Editing an antibody against the bacterial regulator ClcR

The surface that this antibody covered on ClcR, a bacterial helix-turn-helix transcriptional regulator, was mostly helical. It offered a pair of prolines and an exposed leucine, set among charged arginine and aspartate side chains, with strand and loop residues at the margins. All the structures here, and the effect of every edit, were computed rather than measured.

The target sequence: MSLTYIQSFVAVAEEGHVGRAARKLHLTQPPLSRHILALEDELGTRLFDRTPRGMKLLPAGEVFLSHARRILAAVDIAIERTKGAGTGER

The starting antibody variable domains: VH: EVQLVQSGAEVKKPGSSVKVSCKASGGTSDDLYISWVRQAPGQGLEWMGVIDVDSGDADYAQKFQGRVTITADESTSTAYMELSSLRSEDTAVYYCARVVSDESHEVFDYWGQGTLVTVSS VL: NFMLTQPHSVSESPGKTVTISCTRSSGNVGIYHAQWYQQRPGSAPTTVIYRSDKRPSGVPDRFSGSIDSSSNSASLTISGLKTEDEADYYCQSIDSSLGELVFGGGTKLTVL

Here is the predicted structure of the unmutated complex.
């Protein structure tokens, strides 16, 4: 499971549309769609339902979203604290 | 109704670079994605990468990362593929293709005519 | 190393039915699906099936596609074979390890 794929998932979940999420992430849409498929394959379940209005979270997707946000927040904290320790000692 | 027209055949020496163009016409969508696929003589198809012509954002196959550069000119609906440090095994027909992508699949619905690139000393 | 495995060649008589397989080495065929392309000698490929079982406009309904989860494969089936169907056929999907597009090795269909 890749942090890039988790970032892609969160962006799609929040935008409700793969094209808007791709623009937010400065990616083309095709690789973003592949990231979602890779997560669904790894988790063994669908996370989104495709509707005429866009991407709608399924129950498993709602569960994963709450955990994905915590994972990304923890990564941000780890990076910030690591940079602070490096620059503070030098 | 979408038509992809590629630049003409090229003969190149090892170590040089080649740049192939692909002009799209007949479409009206703002979302134009162009992939590059090559085929060595007598061999199968090999995906190289994709570009969003509108934004200029590209994604590359790992095999070609560092040697291929895919660019676009939105104003002319044209994509370009540049392959550097050419070798004899880069001799192939290079195709561009329009990509339709959604949440469940990625398909090439229109293909260019192909551009033969021959690398020989 | 991810692979999409196709038979090298298949042959069948006009009017008969042929099936060409495309087997994934990893990742669920029901998630990634497969696309199928026909390439006649000297020509660019054209799409005959997308998303495993859909036909583009203009493709005859004797072309059909399916998936089989138990063998982790997609199949292209051509019924009522015509001599014009003689071509190379490629499946295409997503490499589950690299997250990038990949083609099968291709299948040469001969109509005898």

Antibody residues carry HC for the heavy chain or LC for the light chain, and are numbered sequentially along each. Residues with no prefix belong to ClcR.

In the starting model, the heavy chain covered T28 through P31, reached across to R50, and formed salt bridges to R34 through HC D59 and HC E106. The light chain met L37 and D41 with its first binding loop, CDR-L1, and R34 with CDR-L3. Each design below made one edit to the working design, meaning the best one up to that point, and was compared with it.

1. LC Y32W, in CDR-L1, ranked worse than the start. The tyrosine had rested against L37 and D41 and formed a hydrogen bond to D41. With tryptophan, the antibody could not be placed reliably on the target, so there were no new contacts to read. The larger double ring may have been too bulky for this spot on the helix.

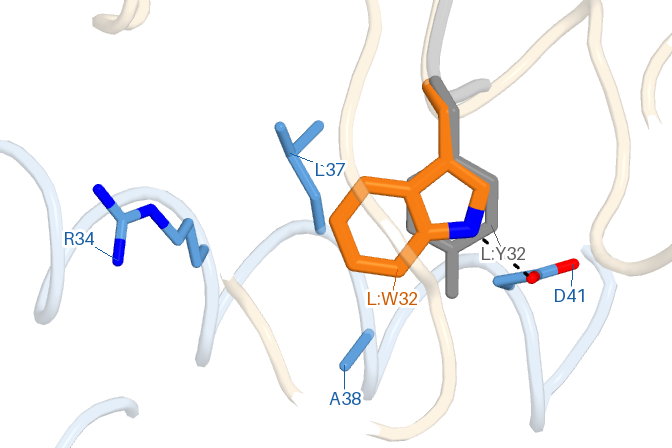
LC Y32W beside R34, L37, A38 and D41, with the old side chain in gray, the new one in orange and target residues in blue. Only one of the repeated predictions is pictured each time, with dashes for its possible hydrogen bonds; a bond that most other predictions lack is treated as absent in the text.

2. LC I94F, in CDR-L3, gave a poorer predicted binder. The isoleucine had leaned on R34, whereas the phenylalanine design had no trustworthy binding geometry. One possible reading is that a rigid aromatic ring fitted less well than a compact aliphatic group beside the arginine.

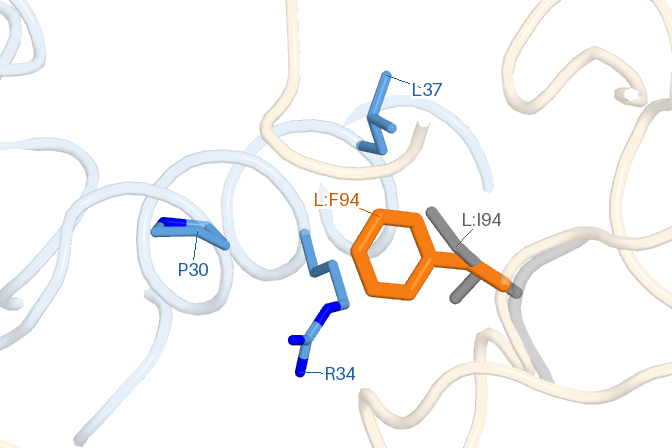
LC I94F laid onto the earlier design's pose, with target residues P30, R34 and L37.

3. With LC L101H, also in CDR-L3, predicted affinity was far lower. The leucine had only grazed R34, yet the modelled complex became uncertain without it. So slight a contact did not explain so large a drop, though a polar ring may have disturbed the antibody's own packing near the arginine.

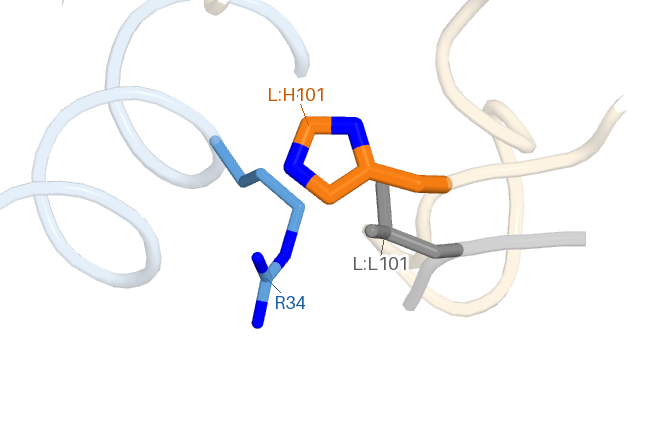
LC L101H next to the target's R34.

4. LC G99A, in CDR-L3, was predicted to be helpful and became the working design. The glycine had made a backbone hydrogen bond to R34. Alanine kept that bond and added packing against Y5 and R34, although HC S101 lost its backbone hydrogen bond to Q29. The methyl group probably filled a small gap, and it may also have steadied the loop, since alanine allows fewer backbone shapes than glycine.

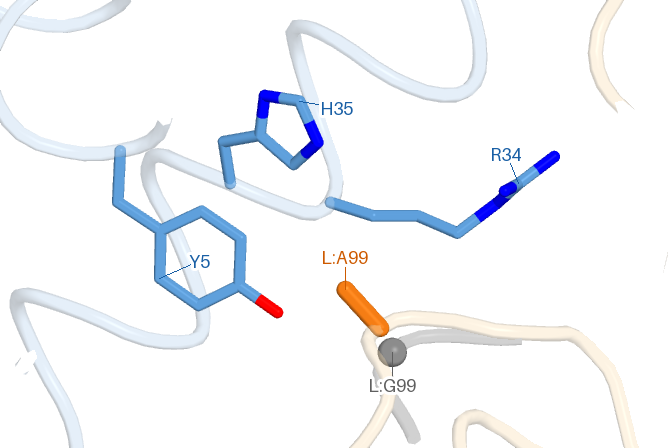
LC G99A with target residues Y5, R34 and H35.

5. LC I31D, in CDR-L1, ranked far worse. Isoleucine had lain against L37 and D41, but aspartate found no lasting contact with the target. Its neighbours suffered too: LC N28 and LC Y32 lost their hydrogen bonds to D41, and LC Y32 came away from A38. A negative charge near D41 was probably repelled, besides offering L37 little nonpolar surface.

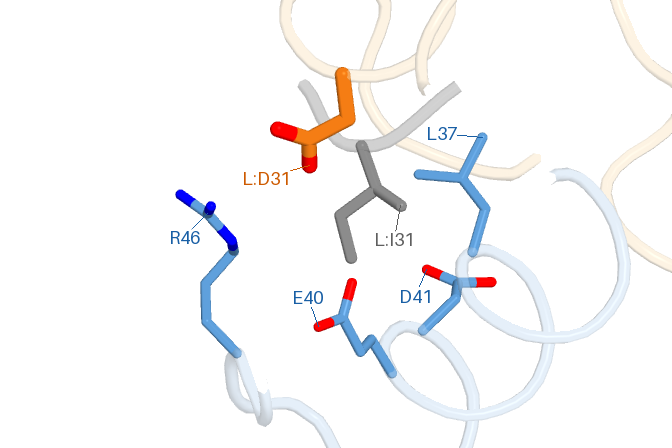
LC I31D near target residues L37, E40, D41 and R46.

6. HC Y33D, in CDR-H1, made a much poorer predicted binder. The tyrosine had sat against P30, and the aspartate design settled into no dependable arrangement. Aromatic rings pair well with the nonpolar ring of proline, and a short, charged side chain presumably could not stand in for one.

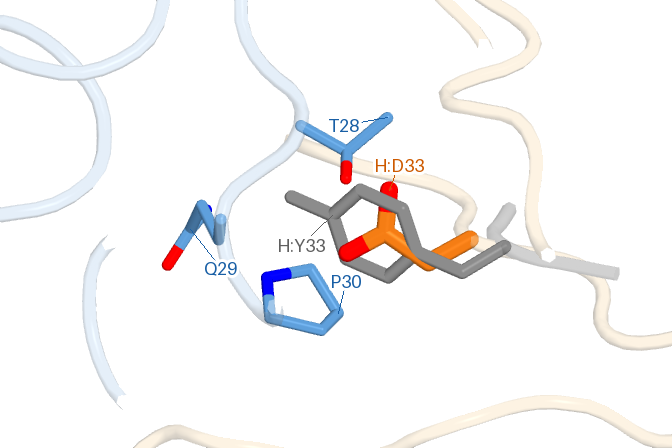
HC Y33D alongside target residues T28, Q29 and P30.

7. HC V99L, at the base of CDR-H3, was predicted to be very harmful. Valine had made no consistent contact with ClcR. The longer leucine reached P30, and HC E106 gained packing on R34, but the framework residue HC W47 lost its contact with R34 and LC Y32 lost its contact with A38. The added bulk may have shifted the surrounding interface at a cost greater than the new contacts repaid.

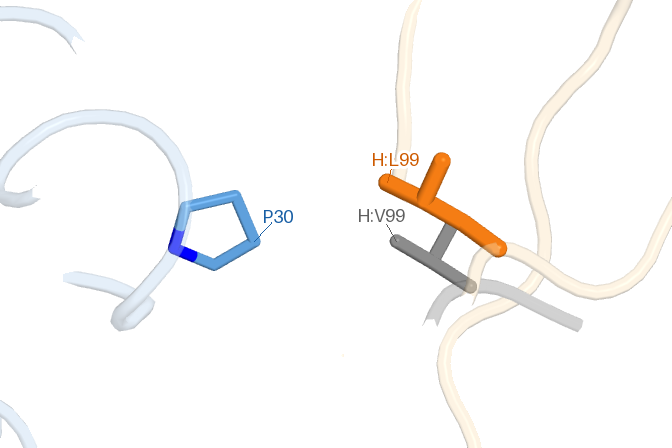
HC V99L and the target's P30.

8. Predicted affinity was much lower with LC L101A. In the working design at this point, the CDR-L3 leucine packed against R34, and trimming it to alanine left the binding geometry unresolved. As histidine had also fared badly, the position seemed to need the size of leucine as well as its nonpolar character.

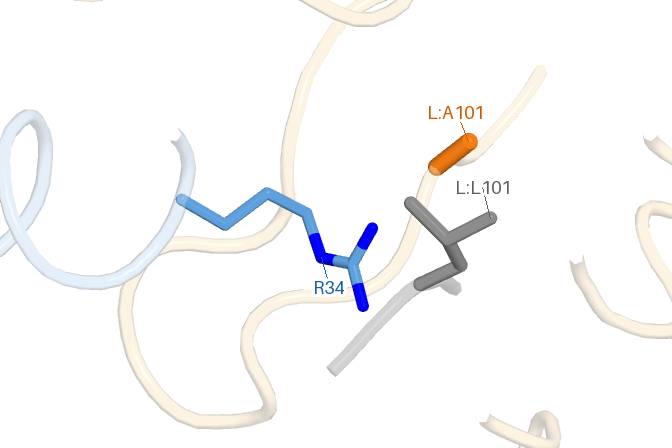
LC L101A beside the target's R34.

9. LC Y32L, in CDR-L1, produced a better predicted binder and was carried forward with LC G99A. Leucine still lay against L37 and D41, while giving up the tyrosine's contact with A38 and hydrogen bond to D41. Next door, LC I31 traded L37 for E40 and G44. Farther off, HC S101 regained its backbone bond to Q29 and HC D57 lost contact with L27. Taken with the tryptophan result, this suggested that a compact hydrophobic fit mattered more here than the hydrogen bond.

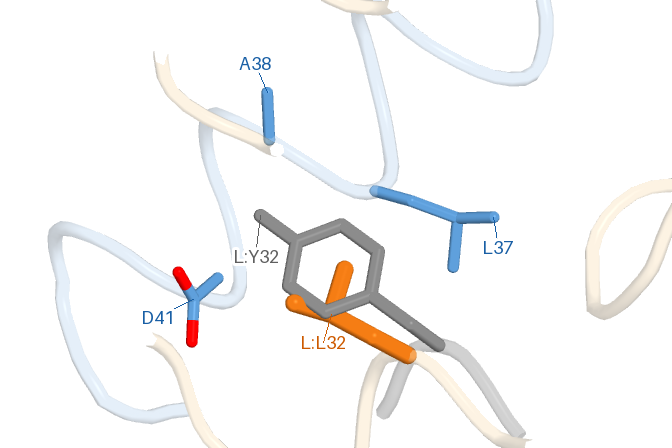
LC Y32L with target residues L37, A38 and D41.

10. LC A99M, in CDR-L3, ranked far worse. Alanine had touched Y5 and made backbone hydrogen bonds to Y5 and R34. Methionine spread across Y5, R34, H35 and A38, and further contacts appeared elsewhere, but of its backbone bonds only the one to R34 remained. The contacts alone did not account for the size of the loss. Perhaps a space that suited a methyl group could take a long side chain only with strain.

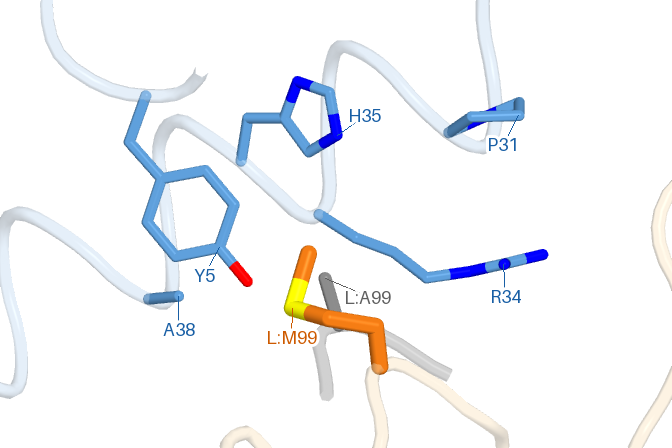
LC A99M among target residues Y5, P31, R34, H35 and A38.

11. HC E103Y, in CDR-H3, left predicted affinity about the same and was not kept. Glutamate had contacted V18, R50 and M55, with a backbone hydrogen bond to R50. Tyrosine instead lay against I36, L37, E40, F48 and M55 and hydrogen-bonded to E40. The new, largely hydrophobic contacts apparently just balanced those given up.

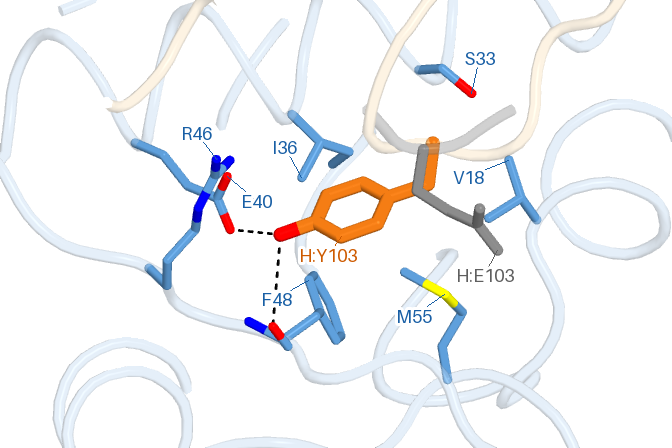
HC E103Y with target residues V18, S33, I36, E40, R46, F48 and M55.

12. LC L101E, back in CDR-L3, was a far poorer predicted binder. Leucine had been only brushing R34, and glutamate packed against it, though without a salt bridge. HC V50 and HC E106 gained contacts around P30 and R34, while HC S101 lost P30. Together with histidine and alanine, this pointed to a structural role for the leucine that even a charge complementary to R34 could not replace.

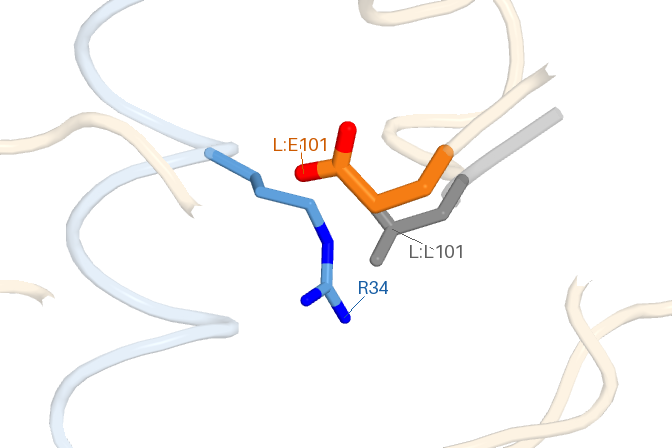
LC L101E and the target's R34.

13. Predicted affinity was higher with HC S104L, in CDR-H3, and the edit joined the working design. Serine had scarcely reached L37 and R50, whereas leucine nestled among S33, I36, L37, R50 and M55. HC H105 also gained L37, and HC V50 and HC E106 gained P30, while HC S101 lost its hold on Q29 and P30 and HC E103 left M55. The benefit probably came from covering a largely hydrophobic patch that serine was too small and polar to use.

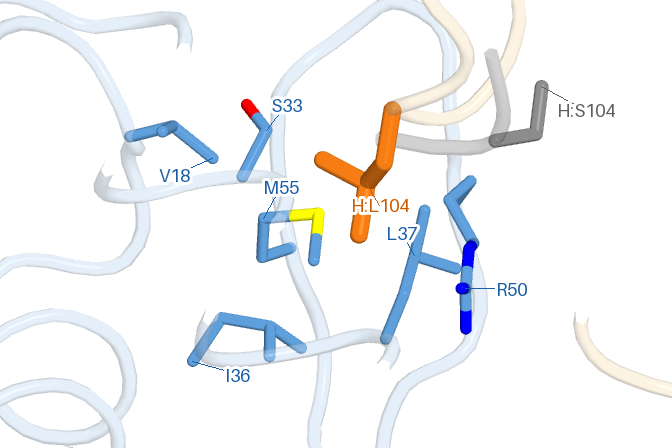
HC S104L among target residues V18, S33, I36, L37, R50 and M55.

14. HC L104I, at the same position, ranked worse. Isoleucine retained S33, I36, L37 and R50 but missed M55. HC E103 also lost its packing on R50, and LC S96 its backbone hydrogen bond to Y5. The two side chains are the same size, so shape was the likely cause: isoleucine branches closer to the backbone and may have filled the far end of the patch less well.

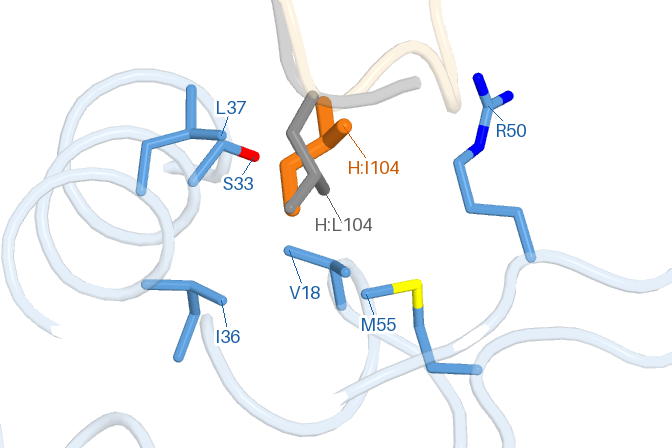
HC L104I with target residues V18, S33, I36, L37, R50 and M55.

15. LC L98V, in CDR-L3, was predicted to be harmless but brought no gain, so leucine stayed. Both side chains merely skimmed Y5. The adjacent LC A99 picked up a backbone hydrogen bond to Y5 and packing on R34 without moving the ranking. A side chain so little engaged could apparently be shortened at little cost.

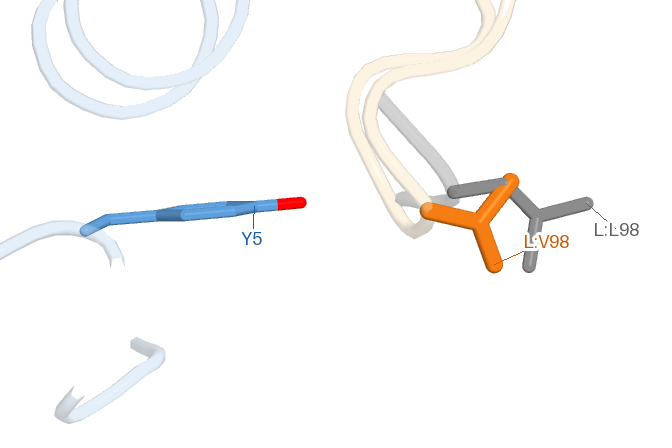
LC L98V beside the target's Y5.

16. HC S101T, in CDR-H3, ranked about level with the working design and was not adopted. Serine had made only glancing contact with Q29, and threonine did the same with Q29 and S33, while LC L101 gained packing on R34. Exchanging one small hydroxyl side chain for another probably altered too little to matter.

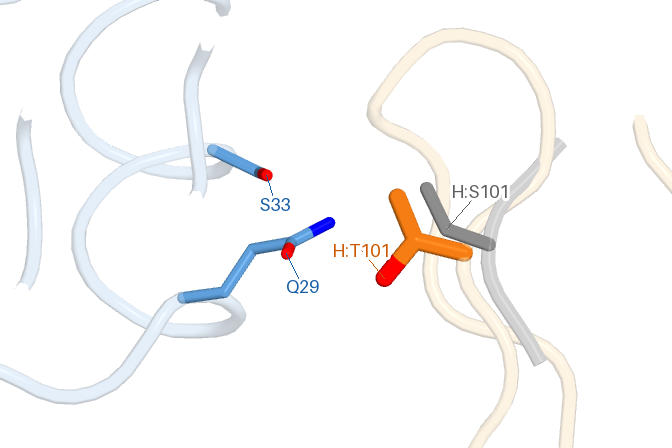
HC S101T near target residues Q29 and S33.

17. HC D59I, in CDR-H2, sent predicted affinity far lower. Aspartate had packed against P31 and formed a salt bridge with R34, and isoleucine preserved only the packing. In the other chain, LC I94 lost L37 and LC S96 lost its backbone bond to Y5. The missing charge pair was the likeliest cause, since a hydrocarbon cannot offset the arginine's positive charge.

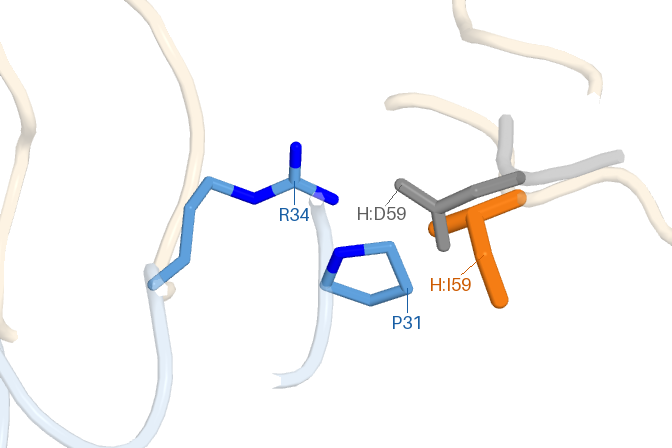
HC D59I with target residues P31 and R34.

18. LC S96N, in CDR-L3, was predicted to be neutral, and the working design stayed as it was. Serine had hydrogen-bonded to D41, touched A38 and made a backbone hydrogen bond to Y5. Asparagine kept only the D41 bond, while LC A99 gained packing on R34. Either small polar side chain seemed an adequate partner for the aspartate.

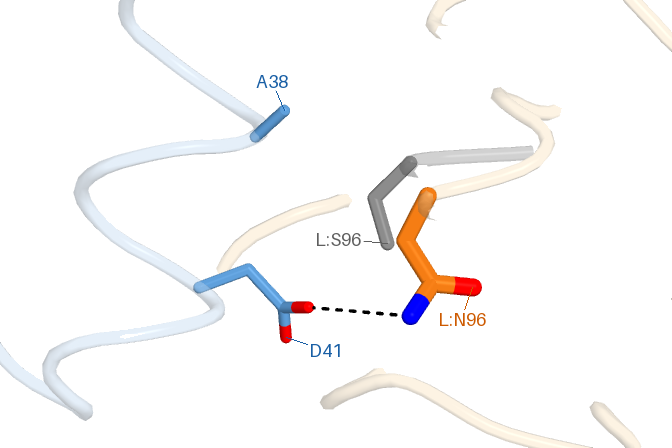
LC S96N beside target residues A38 and D41.

The best design overall was design 13, which combined LC G99A, LC Y32L and HC S104L. It ranked far better than the start, and its interface was predicted with confidence.

Its sequence: VH: EVQLVQSGAEVKKPGSSVKVSCKASGGTSDDLYISWVRQAPGQGLEWMGVIDVDSGDADYAQKFQGRVTITADESTSTAYMELSSLRSEDTAVYYCARVVSDELHEVFDYWGQGTLVTVSS VL: NFMLTQPHSVSESPGKTVTISCTRSSGNVGILHAQWYQQRPGSAPTTVIYRSDKRPSGVPDRFSGSIDSSSNSASLTISGLKTEDEADYYCQSIDSSLAELVFGGGTKLTVL

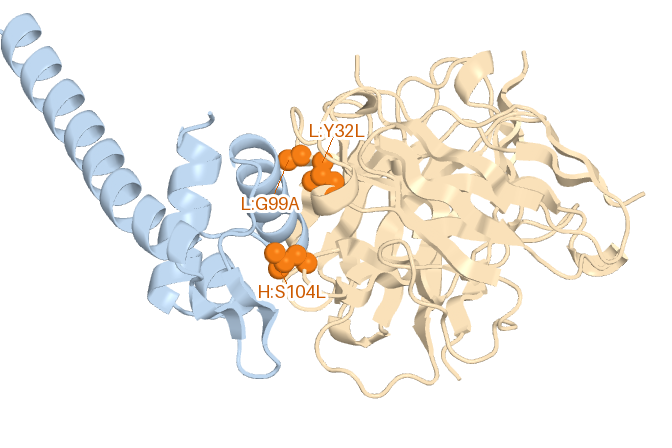
The whole final complex, with ClcR in pale blue, the antibody in pale orange and the side chains that differ from the start as orange spheres.

For a binder to this face of ClcR, the predictions favored acidic partners for R34, with closely fitted nonpolar side chains around them. HC D59 and HC E106 supplied the salt bridges and HC W47 packed against the arginine. Nearby, LC L101 outranked every replacement tried, despite its slight contact. The aromatic HC Y33 covered Q29 and P30.

Along the helix, the predictions favored medium-sized aliphatic groups: leucine at HC 104 for the patch around I36, L37 and M55, leucine at LC 32 and isoleucine at LC 94 against L37, and isoleucine at LC 31 beside E40 and D41. Alanine suited LC 99, next to Y5, better than glycine or methionine. D41 took hydrogen bonds from LC N28 and from a small polar residue at LC 96, while HC 101, HC 103 and LC 98 each tolerated the one alternative tried.

The changes to avoid, according to the predictions, were removing the charge at HC 59, putting acids in place of the packing residues at LC 31, LC 101 or HC 33, and adding too much bulk at LC 32, LC 94, LC 99 or HC 99, even where the larger side chain touched more of the target.